# A minibinder against a Sphingomonadales RAMA domain-containing protein

The binder covers a patch of strands and loops, bordered by a helical segment, on a RAMA domain-containing protein from Sphingomonadales. The patch combines nonpolar side chains, exposed backbone and several basic residues. Nothing here has been assayed: all structures and effects on binding are model predictions.

Target sequence: MQIDIDFEVFKELTARREHEAHTYNDVLRELLGMDSSIDRLEGIGREDGLVSGGRKSFVLRDGELPDGTKLRAIYKGTGYRATIQDGRWVDSEGREHRSPSAAASAISHTNVNGLRFWHAKRPNDHDFTRLDILLARRP

Starting binder, 88 residues: SDAIEAFIEYLEDQADNLMDFVMEENGSENVVEEAEKLIKEFLENFAEEFAEEKGIKISEEELEENFDYILRRVKKKFEELLKRREAS

Predicted complex (target, then binder):
């Protein structure tokens, strides 16, 4: 069965994919509140070594941010927070953003480089680090 | 230098708000230490913002050279503000 979607919808679905094995169907099921990702992890031959129960990462062009990553920024004397919740960038008002730059522009009302605007602390990090630096430190 | 003093004043003008931000996340314990940590974390961001607003650029080398001085001055401001809040 096939459905037609426009380019803006396709682009948004693509931005929500954490990696190539995270299919468009997985993204759609998550958006619709269908709990297929747990079943899919368990159904991929349990001896494959995948860790079930993990929540999704927020995927960027330059890397990814794990579930539970905390984000913060200071802009013109005011502090702002966000978190990664099951693959979604959620700001302190509960709004979701598709990229760090979109989240930053929602605050500044200008085009800004979100990778320089936001600092992040992943669950296992000790300190916050500016996103561009954090993502450059890939293993 | 005059640029560093202007930058310190820029940071000091934000000190109350930065303390509020820290207290929202950490409560009232170790506020000065956590606020100082915030200055260290965002120092380059503050310098970029300062340059855009005031037209005065401070290089990374200049920030590094004056790092301890900037932190000492701003830490003193945090301590002053905390005392005022506790006296209220």
């Amino acid at each position: 069965m096939q459905i037609d979607i426009d380019f803006e919808v396709f682009k948004e679905l693509t931005a929500r994919r954490e990696h190539e094995a995270h299919t468009y169907n997985d993204v759609l099921r998550e958006l619709l509140g269908m709990d297929s990702s747990i079943d899919r992890l368990e159904g991929i031959g349990r001896e494959d070594g995948l860790v079930s129960g993990g929540r999704k990462s927020f995927v960027l062009r330059d890397g990814e941010l794990p579930d539970g990553t905390k984000l913060r920024a200071i802009y013109k004397g005011t502090g702002y927070r966000a978190t990664i919740q099951d693959g979604r960038w959620v700001d302190s008002e509960g709004r979701e953003h598709r990229s760090p730059s979109a989240a930053a522009s929602a605050i500044s009302h200008t085009n800004v480089n979100g990778l320089r605007f936001w600092h992040a602390k992943r669950p296992n990090d000790h300190d916050f680090t500016r996103l561009d630096i954090l993502l450059a430190r890939r293993p | 230098s005059d640029a560093i003093e202007a930058f310190i004043e820029y940071l000091e003008d934000q000190a109350d708000n930065l303390m509020d931000f820290v207290m929202e996340e950490n409560g009232s314990e170790n506020v000065v230490e956590e606020a100082e940590k915030l200055i260290k974390e965002f120092l380059e961001n503050f310098a970029e913002e300062f340059a855009e607003e005031k037209g005065i650029k401070i290089s990374e080398e200049e920030l590094e050279e004056n790092f301890d001085y900037i932190l000492r001055r701003v830490k003193k401001k945090f301590e002053e503000l905390l005392k005022r809040r506790e006296a209220s």

At the start, binder helix 1 lies along the target's Arg72 to Arg81 stretch. Helix 2 meets the same stretch and extends to target Arg116, His119, Phe128 and Arg130. Each trial alters the working design, the best binder up to that point.

## Trial 1: E53D and F67K

With E53D and F67K, the binder is predicted to outperform the starting design. Binder Glu53 only grazes target Lys76, and the shorter aspartate has no lasting contact. Position 67, on helix 3, stays off the target with either side chain, while binder Glu41 loses its packing against target Phe128. These contacts leave the gain unexplained. Both changes enter the working design.

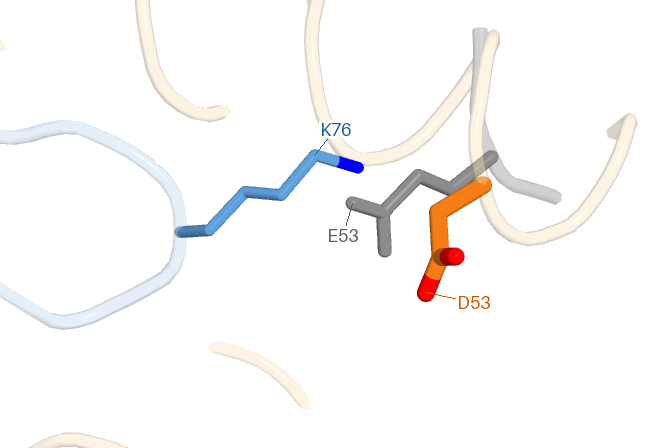
E53D beside target Lys76, with the old side chain in gray, the new one in orange and target residues in blue. Dashes in these pictures mark polar contacts in a single prediction; the text goes by what most predictions agree on, which may be fewer bonds.

## Trial 2: E24D and E49D

E24D and E49D make the binder bind far worse in the model. Shortening binder residue 24 breaks its salt bridge with target Arg81. Asp49 keeps the hydrogen bond to the backbone of target Lys76 but stops packing against that residue. Lost reach at either position may be responsible, despite a new salt bridge from binder Asp53 to Lys76. Neither change is kept.

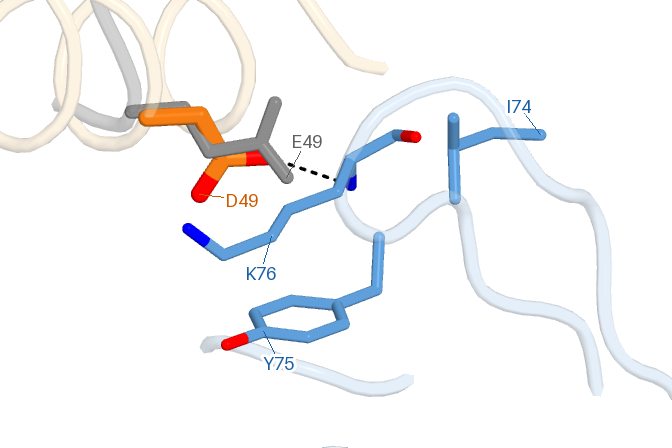
E49D with target Ile74, Tyr75 and Lys76.

## Trial 3: N17G and N45S

N17G and N45S push predicted binding sharply downward. Binder Asn17 hydrogen-bonds to the backbone of target Gly77, and Asn45 to target His119 and the backbone of Arg116. The smaller replacements lose all these bonds, and glycine may also loosen helix 1. Both asparagines stay.

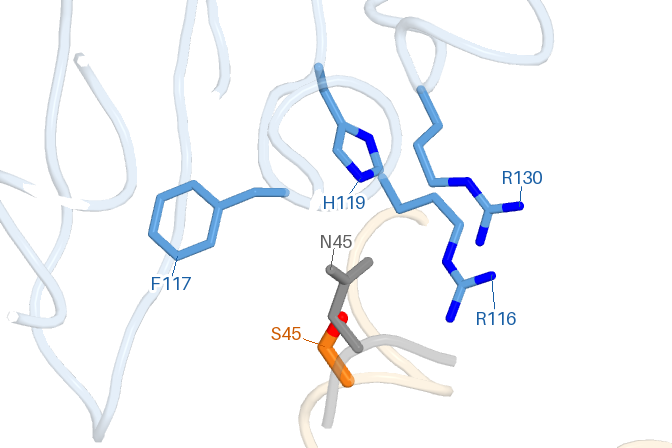
N45S with target Arg116, Phe117, His119 and Arg130.

## Trial 4: L18I and N45L

Predicted affinity after L18I and N45L is greatly reduced. Binder Leu18 rests on target Ile74, a contact that isoleucine does not maintain. Leu45 is about the size of asparagine but has no amide, so it gives up both hydrogen bonds and merely brushes target Phe117. Either loss could contribute, and the pair is dropped.

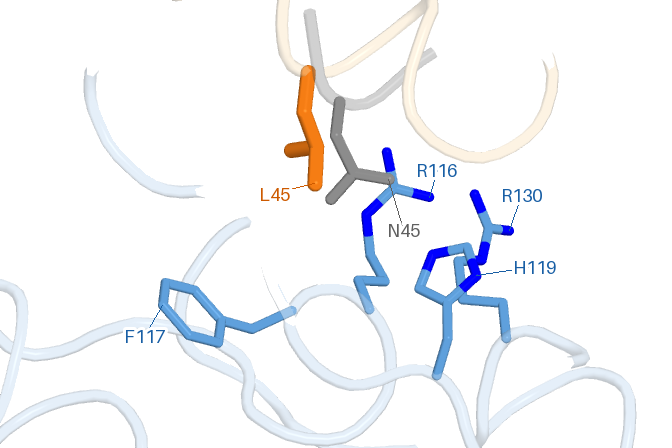
N45L with target Arg116, Phe117, His119 and Arg130.

## Trial 5: N17Q and E24L

With N17Q and E24L, the binder is predicted to perform about like the working design. Gln17 lies against target Gly77 instead of hydrogen-bonding to it, and Leu24 replaces the salt bridge to target Arg81 with packing. Arginine's long hydrocarbon stem can support a leucine, so nonpolar contact may compensate for the polar losses. The working design stands.

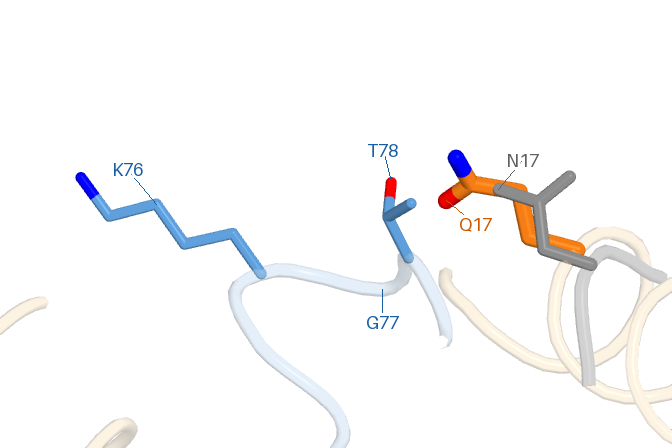
N17Q with target Lys76, Gly77 and Thr78.

## Trial 6: E24R and E25Y

The binder is expected to bind far worse with E24R and E25Y. Its two glutamates form salt bridges to target Arg81, and Glu25 also pairs with target Arg72. Arg24 hardly reaches Arg81, while Tyr25 leans on Arg81 and target Phe128. Removing both acids and adding a positive charge probably suits this basic edge poorly. The changes are discarded.

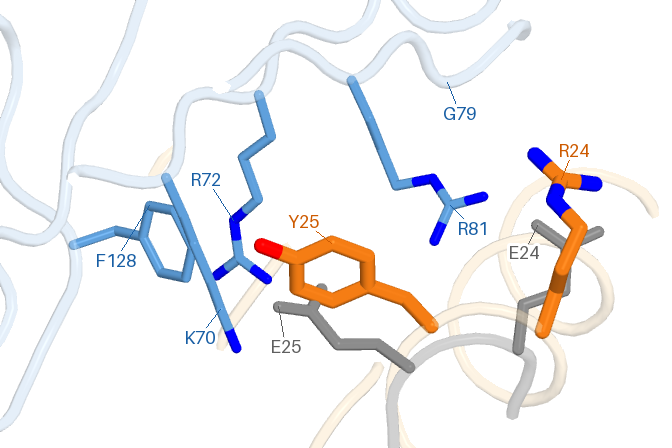
E24R and E25Y with target Arg72, Arg81 and Phe128.

## Trial 7: E60K

E60K moves predicted binding downward. Binder Glu60, on helix 3, has no regular contact with the target, but lysine brings a positive charge near target Arg116. Repulsion is the likely cause, suggesting that charge matters even outside the contact surface. Glu60 stays.

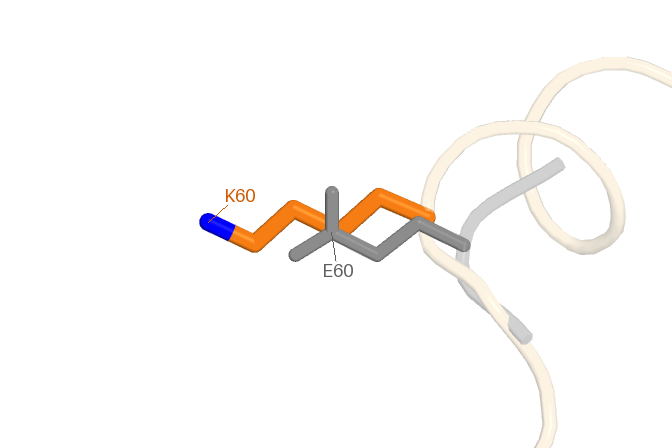
E60K, with no target residue near enough to be drawn.

## Trial 8: E49Q

Predicted affinity improves after E49Q. Gln49 retains the hydrogen bond to the backbone of target Lys76, adds one to the backbone of Ile74 and packs against Tyr75. Unlike a carboxylate, an amide can both donate and accept hydrogen bonds, which plausibly suits this exposed backbone. Binder Glu52 and Asp53 also gain salt bridges to Lys76. E49Q joins the working design.

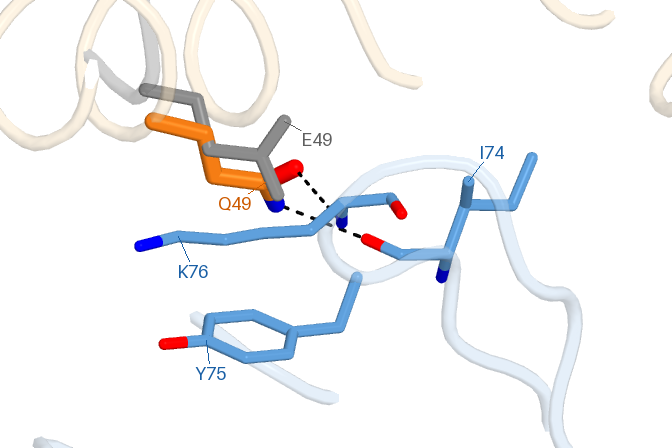
E49Q with target Ile74, Tyr75 and Lys76.

## Trial 9: F42K

With F42K, the binder is predicted to fall far short of the working design. Binder Phe42 sits against target Arg72, Ala73, Ile74 and His119, in the middle of the interface. The lysine variant cannot be placed reliably, so its contacts are unknown. A charged, flexible chain probably cannot replace a nonpolar ring here, especially beside an arginine. Phe42 stays.

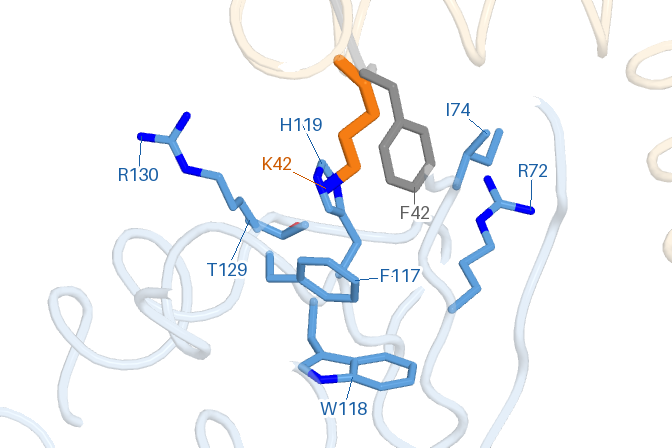
F42K laid onto the earlier design's pose, with target Arg72, Ile74, Phe117 and His119.

## Trial 10: E41K and F42L

E41K and F42L make the modelled binding far worse. Lys41 exchanges the glutamate's salt bridge to target Arg72 and hydrogen bond to His119 for a bond to the backbone of Phe128. Leu42 still touches target Ile74 and His119 but no longer covers Arg72 or Ala73. Charge reversal and reduced packing may both contribute, and neither change is kept.

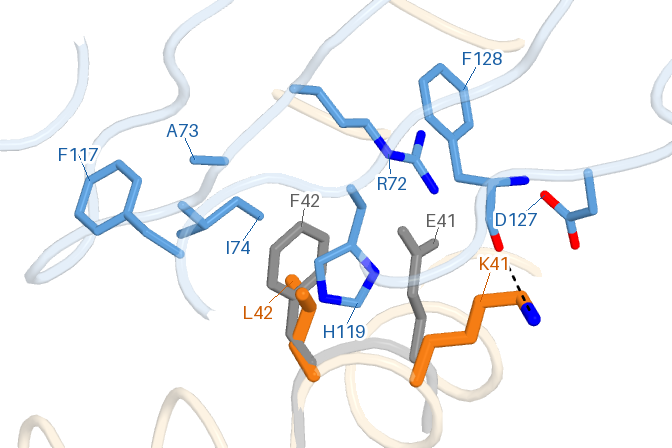
E41K and F42L with target Arg72, Ala73, Ile74, His119 and Phe128.

## Trial 11: Q14K and F42W

Q14K and F42W drive predicted binding steeply down. Lys14 lies against target Lys76 and Gly77, and binder residues 14 and 17 both lose their hydrogen bonds to the Gly77 backbone. Trp42 preserves the phenylalanine's contacts and adds a hydrogen bond to target His119. The cost could come from the disturbed loop contacts, the added charge or the larger ring. The pair is dropped.

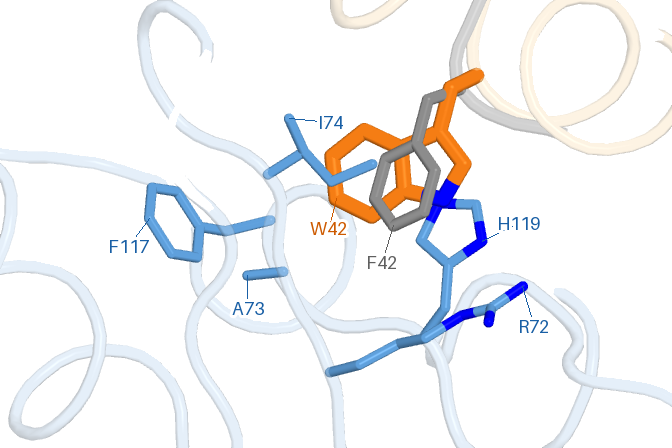
F42W with target Arg72, Ala73, Ile74 and His119.

## Trial 12: L18T and Q49R

Expected affinity after L18T and Q49R is much lower. The variant has no dependable modelled position on the target, so its contacts cannot be read. Threonine is smaller and more polar than binder Leu18, which touches target Ile74, and Arg49 would put a positive charge near target Lys76. Either could be harmful, and both are discarded.

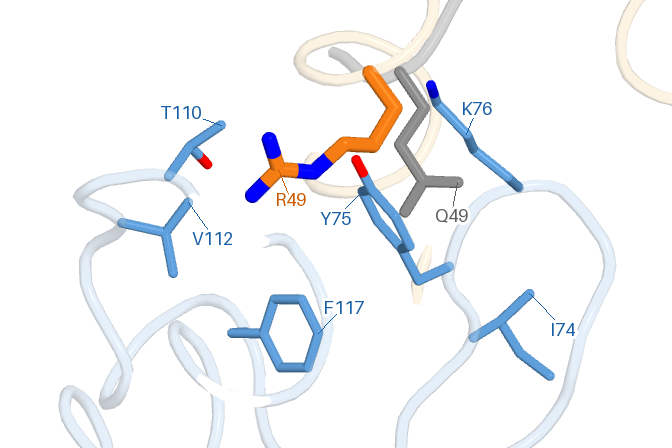
Q49R with target Ile74, Tyr75, Lys76 and Phe117.

## Trial 13: L38A and E52W

With L38A and E52W, the binder is predicted to underperform the working design by a wide margin. Ala38 loses the leucine's contact with target Ile74, and Trp52 loses the glutamate's salt bridge to target Lys76 without finding another partner. The trial cannot separate these effects. Binder Leu38 and Glu52 remain.

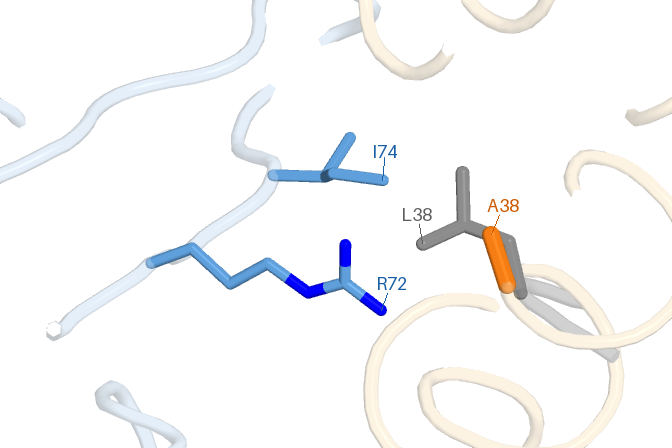
L38A with target Arg72 and Ile74.

## Trial 14: F21D and D53E

The binder is expected to bind far worse with F21D and D53E. Binder Phe21 spreads across target Arg72, Gly79 and Arg81, whereas Asp21 offers only a salt bridge to Arg81. Binder Glu24 and Glu25 lose their bridges to Arg81 and Arg72 respectively, suggesting that the ring helps seat helix 1. Glu53 still touches target Lys76 but loses its salt bridge. Neither change is kept.

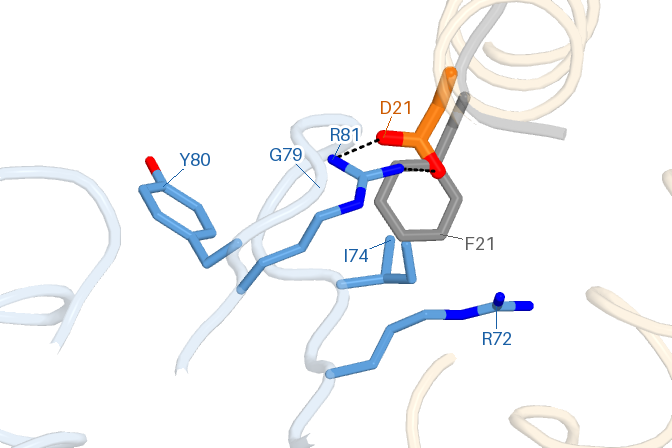
F21D with target Arg72, Ile74, Gly79 and Arg81.

## Trial 15: E52D

E52D leaves predicted binding about where it is. Both acids form a salt bridge with target Lys76, whose flexible side chain can presumably adjust to the shorter partner. The working design keeps Glu52.

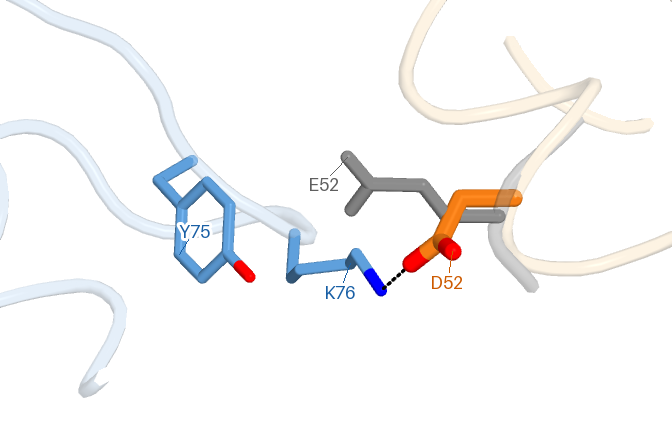
E52D with target Tyr75 and Lys76.

## Trial 16: L18I and V22A

Predicted affinity improves after L18I and V22A. Neither Ile18 nor Ala22 holds a contact with the target. Binder Phe21 regains packing on target Ile74 as residue 18 withdraws, though its backbone hydrogen bond to target Arg81 disappears. Helix 1 may settle differently, but the contacts do not establish a cause. Since L18I is tolerated here, N45L becomes the likelier source of the loss in trial 4. Both changes enter the working design.

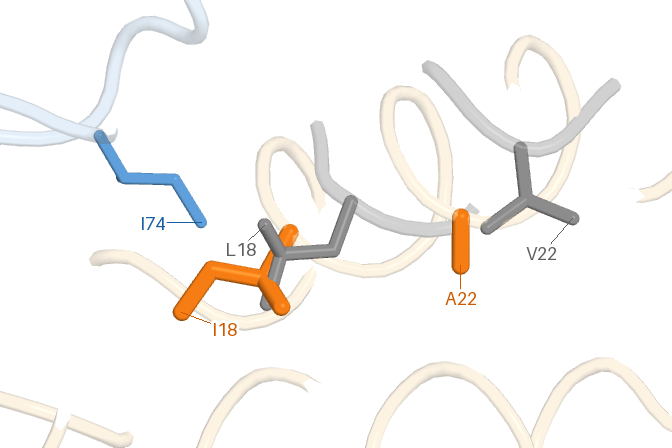
L18I and V22A with target Ile74.

## Trial 17: F21Y and F42L

With F21Y and F42L, the binder is predicted to perform far below the working design. Tyr21 touches the same target residues as phenylalanine, while Leu42 again loses target Arg72 and Ala73. The echo of trial 10 points toward position 42, although a cost from the tyrosine hydroxyl cannot be excluded. Both phenylalanines stay.

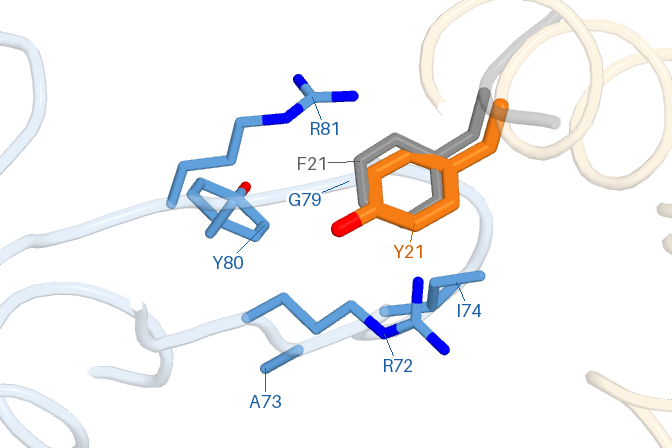
F21Y with target Arg72, Ile74, Gly79 and Arg81.

## Trial 18: Q14M and Q49F

Q14M and Q49F make little difference to modelled binding. Both give up hydrogen bonds to the target backbone: Met14 rests on target Lys76 and Gly77, and Phe49 on target Tyr75 and Phe117. The added nonpolar contact may offset those bonds and the lost salt bridge between binder Glu52 and Lys76. The glutamines are retained.

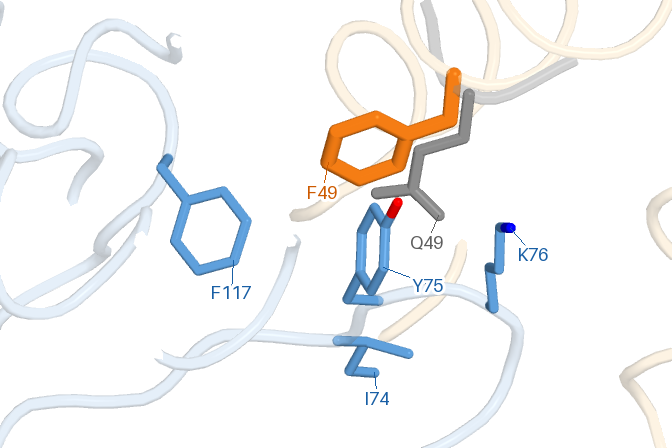
Q49F with target Ile74, Tyr75, Lys76 and Phe117.

## Trial 19: L38I and N45T

L38I and N45T send predicted binding far lower. Binder residue 38 only skims target Arg72 and Ile74 before and after. Thr45 loses the hydrogen bonds to target His119 and the Arg116 backbone, as serine and leucine do. That recurring loss is the likeliest explanation, though two β-branched residues could also strain helix 2. The pair is dropped.

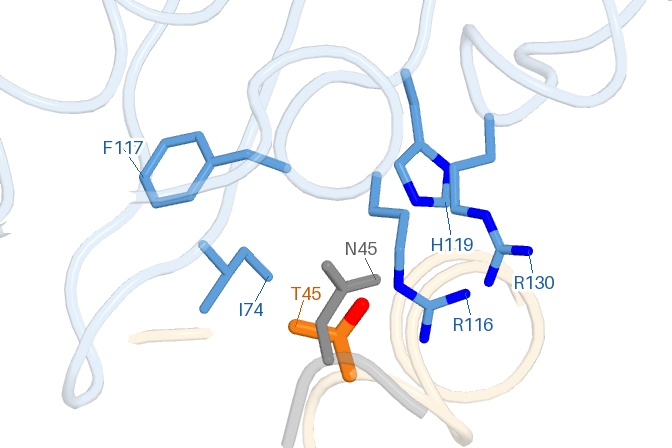
N45T with target Ile74, Arg116, Phe117 and His119.

## The final design

The best design comes from trial 16 and carries L18I, V22A, E49Q, E53D and F67K. It is predicted to bind far better than the starting design, and its interface is modelled with confidence.

Final sequence: SDAIEAFIEYLEDQADNIMDFAMEENGSENVVEEAEKLIKEFLENFAEQFAEDKGIKISEEELEENKDYILRRVKKKFEELLKRREAS

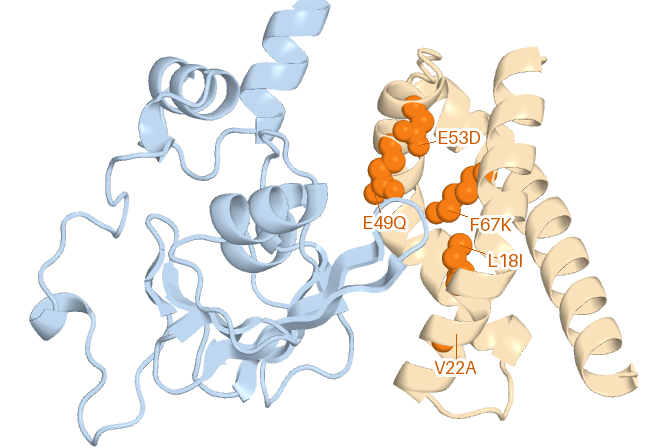
The final complex, with the target in pale blue, the binder in pale orange and side chains that differ from the start as orange spheres.

## What the target wants from a binder

The predictions favor phenylalanines at binder positions 21 and 42, flanking target Ile74 and Arg72, and asparagine at 45 to bond with target His119 and the Arg116 backbone. Every variant that replaces one of these fares far worse, although only F42K is tested alone.

Along the target's Ile74 to Gly77 stretch, the predictions favor binder amides at 14, 17 and 49, with glutamine preferred to glutamate at 49. Methionine at 14 together with phenylalanine at 49 does about as well. Behind the contact surface, Ile18 and Ala22 are favored as a pair.

Acidic binder residues line the rim: 24 and 25 face target Arg81, 25 and 41 face Arg72, 44 and 48 face Arg116, and 52 and 53 face Lys76. Position 52 accepts either acid, and 24 tolerates leucine alongside N17Q. The predictions argue against shortening side chains until they lose their partners, and against adding positive charge near the target's basic residues, even from as far out as binder position 60.